User: A tryptophan sits on a helix of my target, a MarR-type helix-turn-helix protein from Actinomycetaceae, and a 65-residue minibinder is modelled against it.

Target: MDMENGVTTLDTELLVFGSVFAVANRLQRVLDAAMPEVTAKQWWLLATLSQFDEPPTLSELSKAADTSHQNTRQILDKLARKGFVTLVPDGADRRVSRVATTEKLDEWGRATEGQARDFMAQLYAGFTRKELIALGNGLMRLHDTLGHMTKEKE

Starting binder: MKKEIKKRIKEIVEEYFKELDEPPSPEHFKRIILFEIFMFGGSVTKEEIKQIEEDIKEFIKEAKQ

In silico complex, binder last:
Amino acid sequence: MDMENGVTTLDTELLVFGSVFAVANRLQRVLDAAMPEVTAKQWWLLATLSQFDEPPTLSELSKAADTSHQNTRQILDKLARKGFVTLVPDGADRRVSRVATTEKLDEWGRATEGQARDFMAQLYAGFTRKELIALGNGLMRLHDTLGHMTKEKE
Amino acid sequence: MKKEIKKRIKEIVEEYFKELDEPPSPEHFKRIILFEIFMFGGSVTKEEIKQIEEDIKEFIKEAKQ
């Protein structure tokens, strides 16, 4: 059955809808147990930070990571204590802090590269390349749709 | 590391155009490539990010031909 024949044809949509929650929750627990020194939430903030051309403000990072200013600050404080990031004053407005990465983070990344490769290989061992490309593209499109819906409420 | 990054960008763009009816935008490709670099312990400068953006546009143009 499909959506064109009625509401009972939402089987695939509902599978994807619920799977996003289930996968995200399970992935976080697996990563928290497996990664040295950082939690999944800390890693996600670092991954988000890596997308910026220049050190972002706390506000810019919070928006990009889809989390509150307070939660972002708490995670950054922990990362700063570990030496992975620094908060530096903005050149134009010294009341504003920007988030920069450190060489220690780069060293950590290089030291954990093998573990990361092994983890990704294990995680996707049962997938064809075609399946992964389709899944990744679908998730990106869904993420864009959700972002548009958020802007509609603002 | 630039030679390896450029080769990787080309592989990704070509494969995605081959496999998808609606391939990702240049910005989505940039996200994919920067996440891969980060995941495997790399970092990029502002200048390298700019070069990545240019390489993505080049390979998208070639893939559409």

How do they fit together?

Advisor: That tryptophan is the target's Trp43. The binder's second helix lies against it and its neighbours through Gln51, also reaching Ala116, Met120 and Met140. The first helix meets the target's Ile133, and the third meets its loop around Asp53. Nothing here is measured in a lab: a model predicts every structure and every effect.

Each design substitutes binder residues in the baseline, the best sequence so far.

User: Suppose Arg31→Lys is present. Does the binder get poorer?

Advisor: No, it is predicted to be about as good. Lysine keeps the positive charge and the second helix's contact with target Gln51, adding a backbone hydrogen bond there to no evident benefit. The baseline stays.

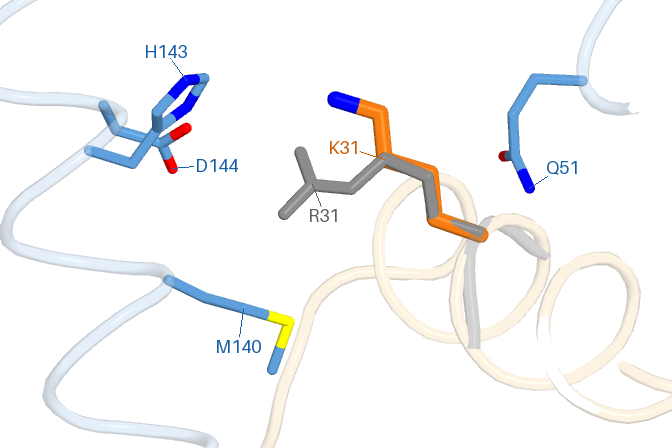
Arg31→Lys near target Gln51, Met140 and Asp144, with the old side chain gray, the new one orange and target residues blue. Each close-up shows one of several predicted models, with close polar atoms joined by dashes; a bond that most other predictions lack is treated as absent in the text.

User: Is Ile49→Ala likely to hurt the interaction?

Advisor: No, predicted binding stays about the same. On the third helix, isoleucine rests against target Asp53, which alanine hardly reaches. A hydrocarbon beside a charged loop residue probably contributes little. Ile49 is retained.

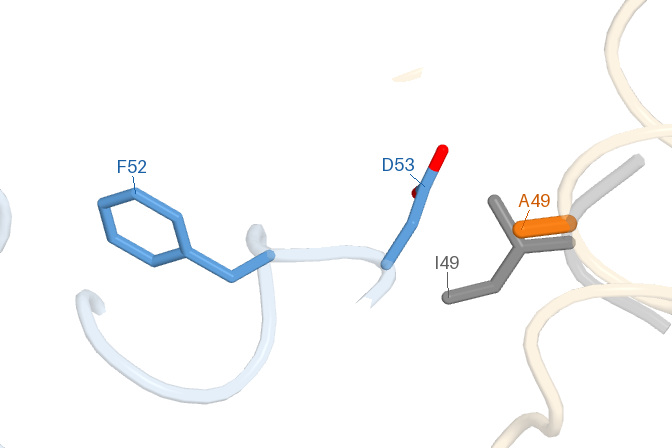
Ile49→Ala beside target Phe52 and Asp53.

User: Which way does Arg31→Leu + Ser43→Ala shift affinity?

Advisor: Sharply downward in the prediction, so both are dropped. Arg31 lies against target Gln51, and the binder's loop residue Ser43 only grazes target Asp106. With both polar groups removed, the model cannot place the binder reliably, and either substitution could be responsible.

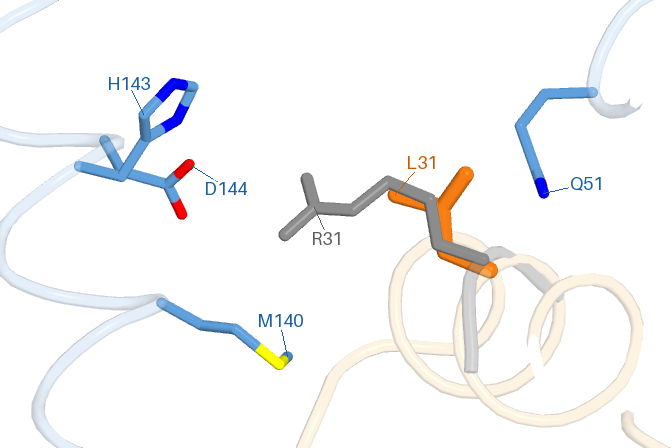
Arg31→Leu with target Gln51, Met140 and Asp144.

User: Would I regret ordering Glu19→Ile?

Advisor: No, predicted binding improves. On the first helix, glutamate leans on target Ile133, while isoleucine contacts both Ile133 and Lys130. A nonpolar side chain plausibly suits that isoleucine and the lysine's hydrocarbon stem better. This becomes the baseline.

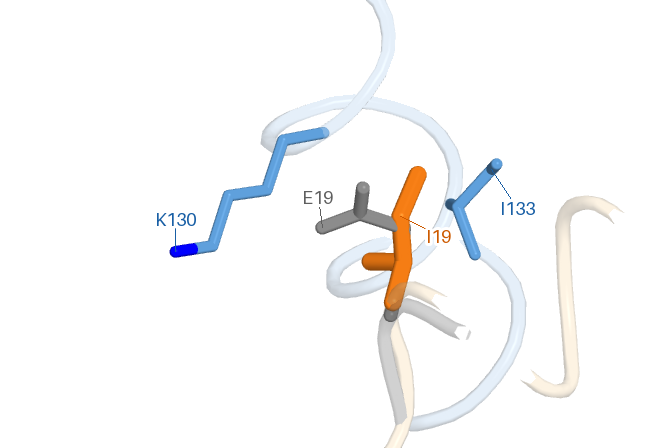
Glu19→Ile beside target Lys130 and Ile133.

User: Does Tyr16→His + Arg31→Lys improve complementarity?

Advisor: Yes, modelled binding improves, and both join the baseline. The smaller histidine keeps tyrosine's contact with target Ile133. Lys31 still meets Gln51, though without this baseline's backbone hydrogen bond, and binder Glu15 stops packing against target Arg129. These contacts don't explain the gain. Lys31 alone is neutral in the starting binder, which hints at His16 without isolating it.

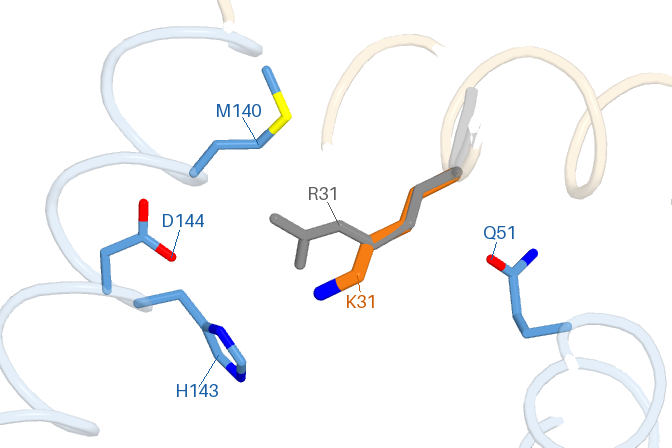
Arg31→Lys with target Gln51, Met140 and Asp144.

User: Suppose I add Ile49→Gln. Is that a poorer binder?

Advisor: No, the prediction is much the same. Glutamine keeps the contact with target Asp53, and its amide hydrogen-bonds to the backbone of target Phe52. That bond may merely replace one with water. The baseline is unchanged.

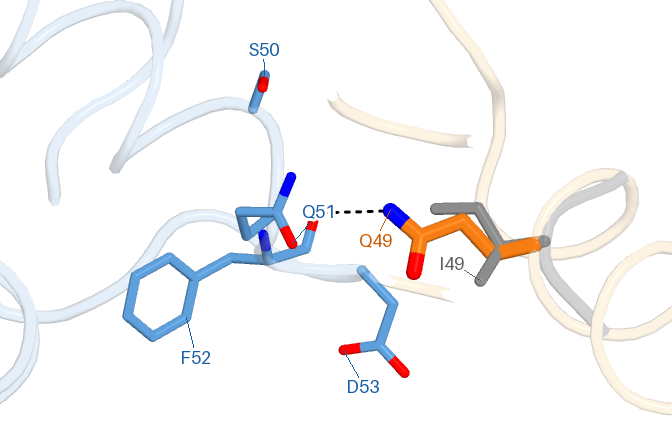
Ile49→Gln beside target Gln51, Phe52 and Asp53.

User: Could His28→Asn + Phe38→Ile hurt the interaction?

Advisor: Yes, badly, according to the model, and neither is kept. Asn28 preserves histidine's contact with target Met140 and its hydrogen bond to Asp144. Phe38, however, spans target Trp43, Leu46, Ala47 and Ser50, whereas isoleucine reaches only Ser50 and Gln51. Binder Lys31 and Leu34 also lose Gln51. Losing the ring is the likelier cause, though the pair cannot establish that.

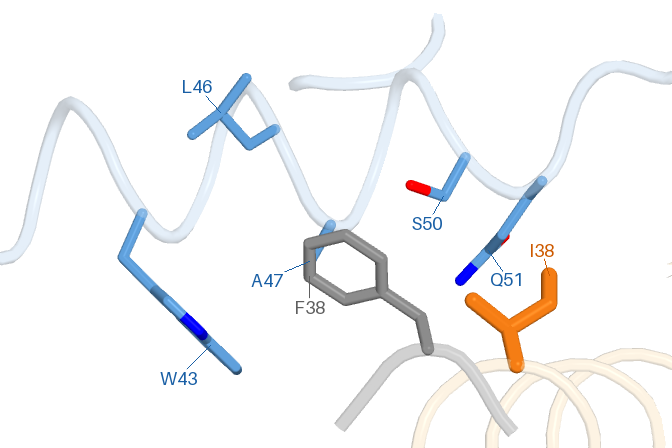
Phe38→Ile with target Trp43, Leu46, Ala47, Ser50 and Gln51.

User: Predict how Phe38→Ile + Phe40→Met moves affinity.

Advisor: Predicted affinity falls steeply, so the baseline stands. Ile38 again gives up the patch around target Trp43. Phe40 covers target Glu113, Ala116 and Arg117, while methionine only brushes Glu113. The second helix loses two broad aromatic surfaces, and their shares of the damage cannot be separated.

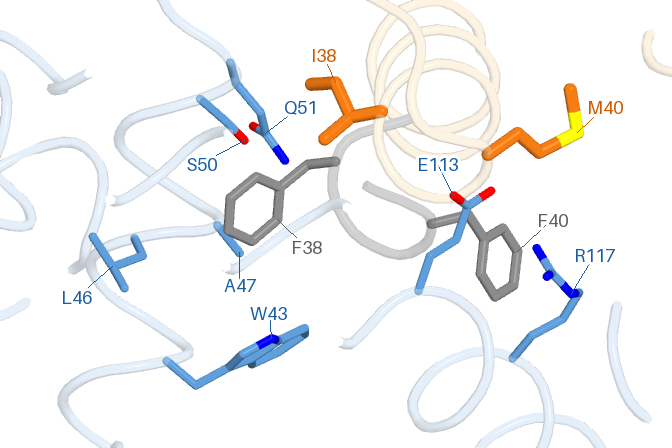
Phe38→Ile + Phe40→Met with target Trp43, Ser50, Glu113 and Arg117.

User: Binding-wise, is Ile32→Met + Met39→Ala an order I'd regret?

Advisor: No, it is expected to bind better, and both enter the baseline. Met32 loses isoleucine's contact with target Met140 and finds no stable replacement. Ala39 keeps target Trp43 but gives up Met120. Fewer contacts don't explain an improvement. Perhaps the smaller Ala39 lets the second helix settle more comfortably, but neither substitution is tested alone.

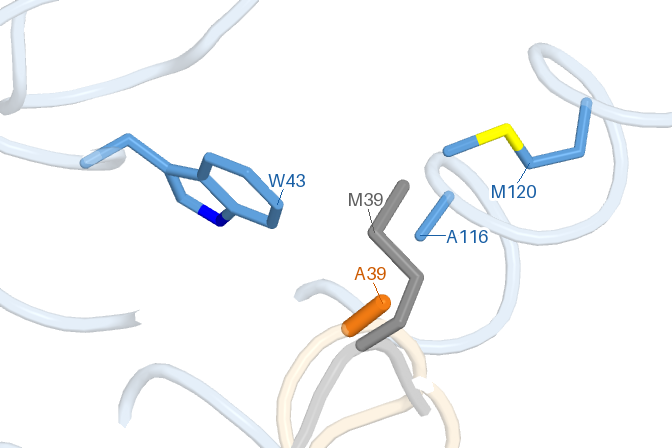
Met39→Ala with target Trp43, Ala116 and Met120.

User: Does Phe38→Thr make a better fit?

Advisor: No, computed binding is far worse, and Phe38 stays. Of the ring's four target partners, threonine keeps only Ser50, and binder Lys31 and Leu34 come away from Gln51. New backbone hydrogen bonds elsewhere don't compensate. This single substitution shows that position 38 matters, probably because a short, branched side chain cannot cover Trp43, Leu46 and Ala47.

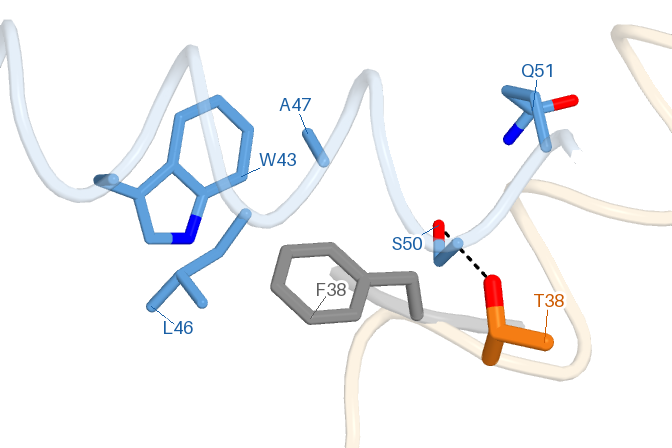
Phe38→Thr with target Trp43, Leu46, Ala47 and Ser50.

User: Suppose it carries Leu34→Asn + Phe40→Tyr. Does it become a poorer binder?

Advisor: Yes, a much poorer one in the model, so neither carries forward. Asn34 still meets target Gln51, and Tyr40 retains target Ala116, Arg117 and Met120. Binder Ala39 loses Trp43 and Lys31 loses its backbone hydrogen bond, while Lys30 gains a salt bridge to target Asp53. Burying new polar groups could be costly, but these modest contact changes hardly explain so large a drop.

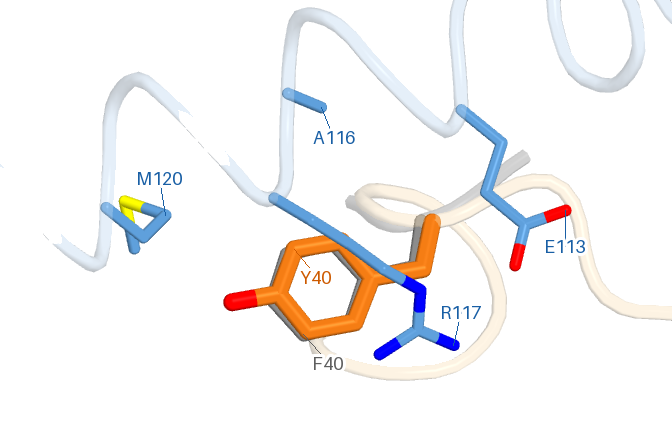
Phe40→Tyr with target Ala116, Arg117 and Met120.

User: Is Leu20→Ser + Pro24→Val likely to hurt?

Advisor: Yes, predicted binding weakens, and the baseline stays. Both lie in the loop after the binder's first helix. Leu20 contacts target Ile133 and Asn137, whereas serine offers only a hydrogen bond to Asn137. Pro24 rests on target Met140, but valine merely grazes Asn137. The lost nonpolar contacts probably outweigh the new bond.

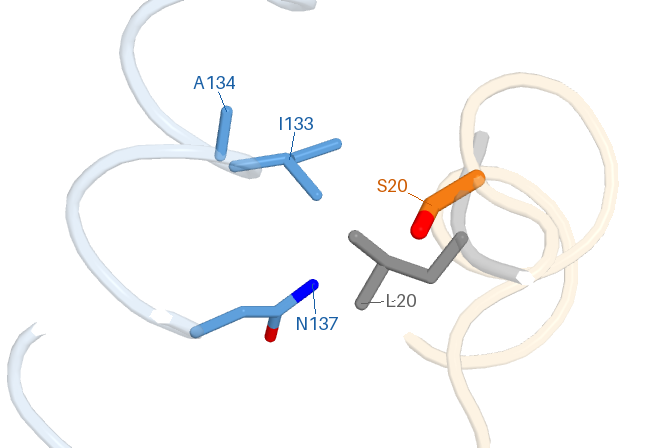
Leu20→Ser with target Ile133, Ala134 and Asn137.

User: In which direction does His28→Lys + Phe40→Gly shift affinity?

Advisor: Downward, the model predicts, so both are set aside. Lys28 keeps target Met140 and turns the hydrogen bond with Asp144 into a salt bridge. Gly40 abandons target Ala116, Arg117 and Met120, scarcely reaching Glu113. Glycine also tends to loosen helices, making it the likelier culprit, though it isn't isolated.

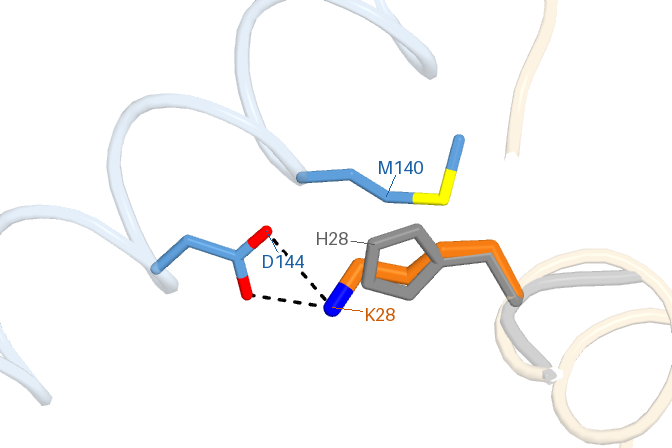
His28→Lys beside target Met140 and Asp144.

User: Will I regret ordering Leu34→Phe?

Advisor: Probably, since predicted binding is far worse. Phenylalanine meets target Gln51 as leucine does, but binder Lys31 loses that residue, and Ile49 loses target Asp53. The larger ring may crowd this spot and displace its neighbours. Leu34 stays.

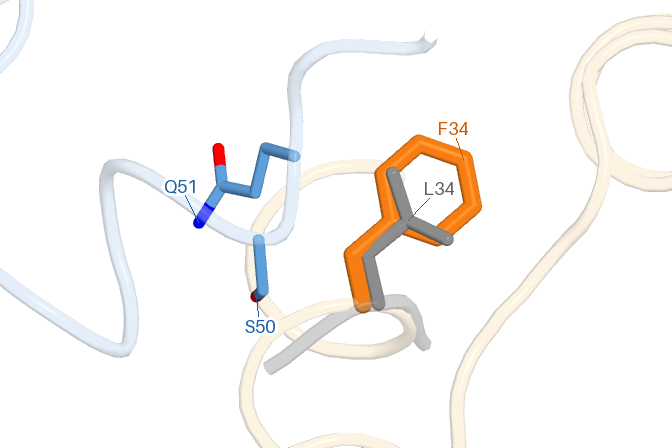
Leu34→Phe beside target Ser50 and Gln51.

User: Does Leu20→Asn improve complementarity?

Advisor: No, modelled binding worsens, so Leu20 remains. Asparagine keeps target Asn137 but loses Ile133, as serine does. With only one substitution here, the result supports a preference for a nonpolar side chain that reaches Ile133.

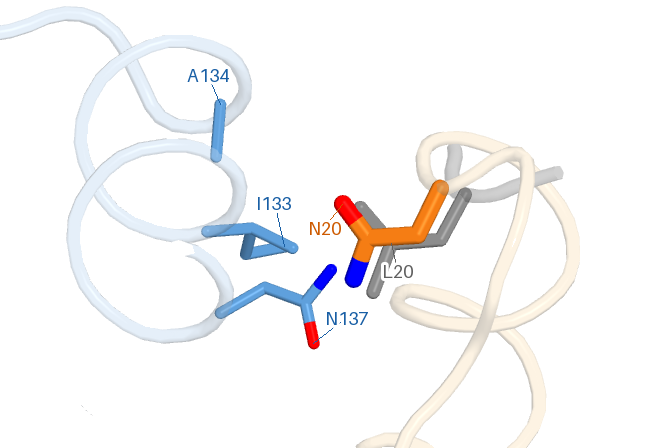
Leu20→Asn with target Ile133, Ala134 and Asn137.

User: Suppose Leu20→Ser + Ala39→Pro is present. Is the binder poorer?

Advisor: Yes, far poorer in the prediction, and the pair is discarded. Leu20's partners are target Ile133 and Asn137, and Ala39's is Trp43, but the variant has no dependable placement to compare. Beyond the missing leucine, proline may distort the helix between binder Phe38 and Phe40, since it cannot donate a backbone hydrogen bond.

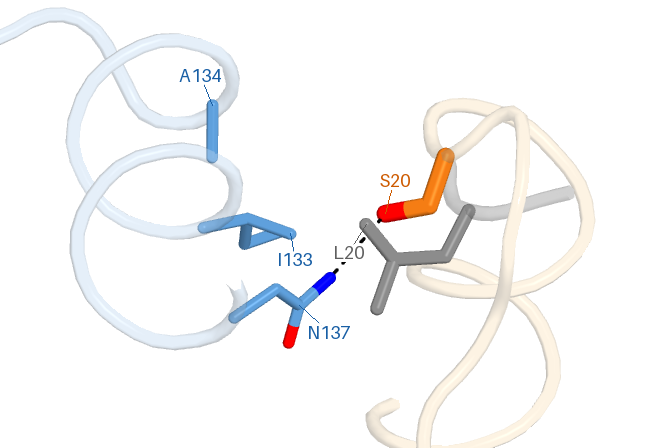
Leu20→Ser shown with target Ile133, Ala134 and Asn137.

User: Is Phe38→Asp likely to harm the interaction?

Advisor: Yes, the predicted harm is severe, and Phe38 stays. The model no longer settles on a binding position. Aspartate removes the ring and would put a charge against the largely nonpolar surface of target Trp43, Leu46 and Ala47. Like isoleucine and threonine, it is probably too short to cover that patch.

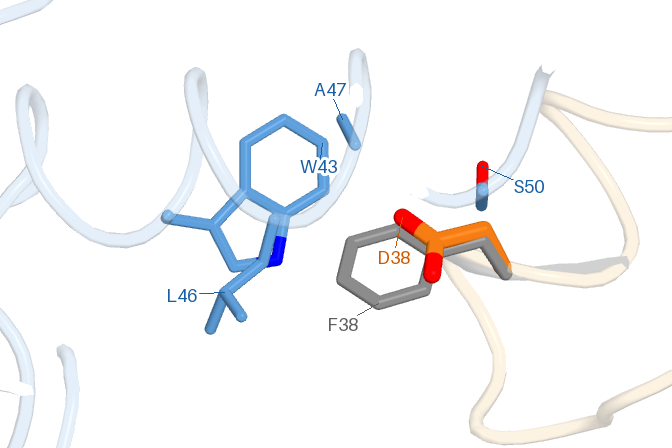
Phe38→Asp laid onto the baseline's pose, with target Trp43, Leu46, Ala47 and Ser50.

User: Predict which way Leu34→Ser + Ile49→His moves affinity.

Advisor: Neither way; predicted affinity is about unchanged, and the baseline holds. Ser34 makes only glancing contact with target Ser50 and Gln51. His49 keeps target Asp53, adds Phe52 and hydrogen-bonds to its backbone. Either leucine's contact with Gln51 is dispensable, or histidine makes up for it.

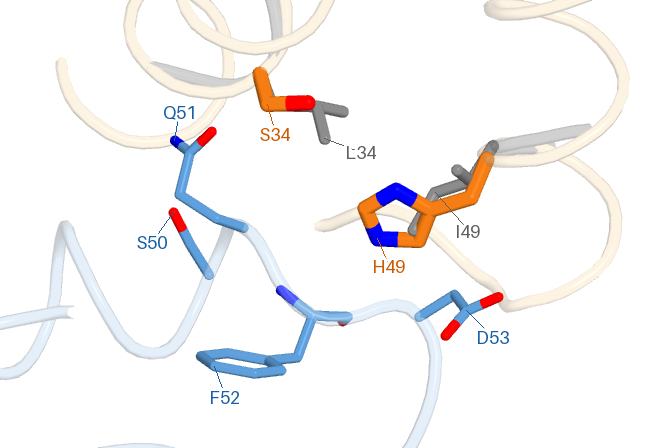
Leu34→Ser + Ile49→His with target Ser50, Gln51, Phe52 and Asp53.

User: Which design is best overall, and what does this target want?

Advisor: The best carries Tyr16→His + Glu19→Ile + Arg31→Lys + Ile32→Met + Met39→Ala. It is predicted to bind far better than the starting binder, with a confidently modelled interface.

Final binder: MKKEIKKRIKEIVEEHFKILDEPPSPEHFKKMILFEIFAFGGSVTKEEIKQIEEDIKEFIKEAKQ

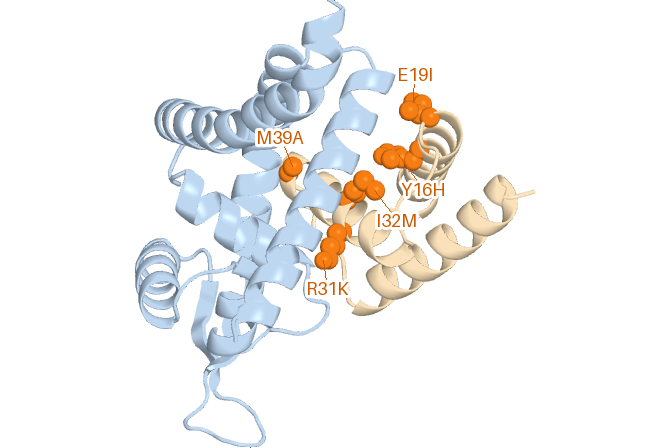
The whole final complex, with the target pale blue, the binder pale orange and side chains that differ from the start as orange spheres.

The predictions most clearly favor a large aromatic side chain at binder position 38, where phenylalanine covers target Trp43, Leu46, Ala47 and Ser50. They also favor nonpolar residues around target Ile133, supplied by binder Ile19 and Leu20. Phe40, against target Ala116, Arg117 and Met120, looks worth keeping, although it is only ever replaced alongside another residue.

His16, Lys31, Met32 and Ala39 belong to favorable pairs, so their individual value is uncertain. Position 49 tolerates both small and polar residues, and extra hydrogen bonds there bring no clear gain.

The predictions argue against short or charged residues at binder position 38, polar ones at 20, a bulky ring at 34 and, less certainly, proline at 39. Overall, they favor well-fitted nonpolar contact around the target's Trp43 and Ile133.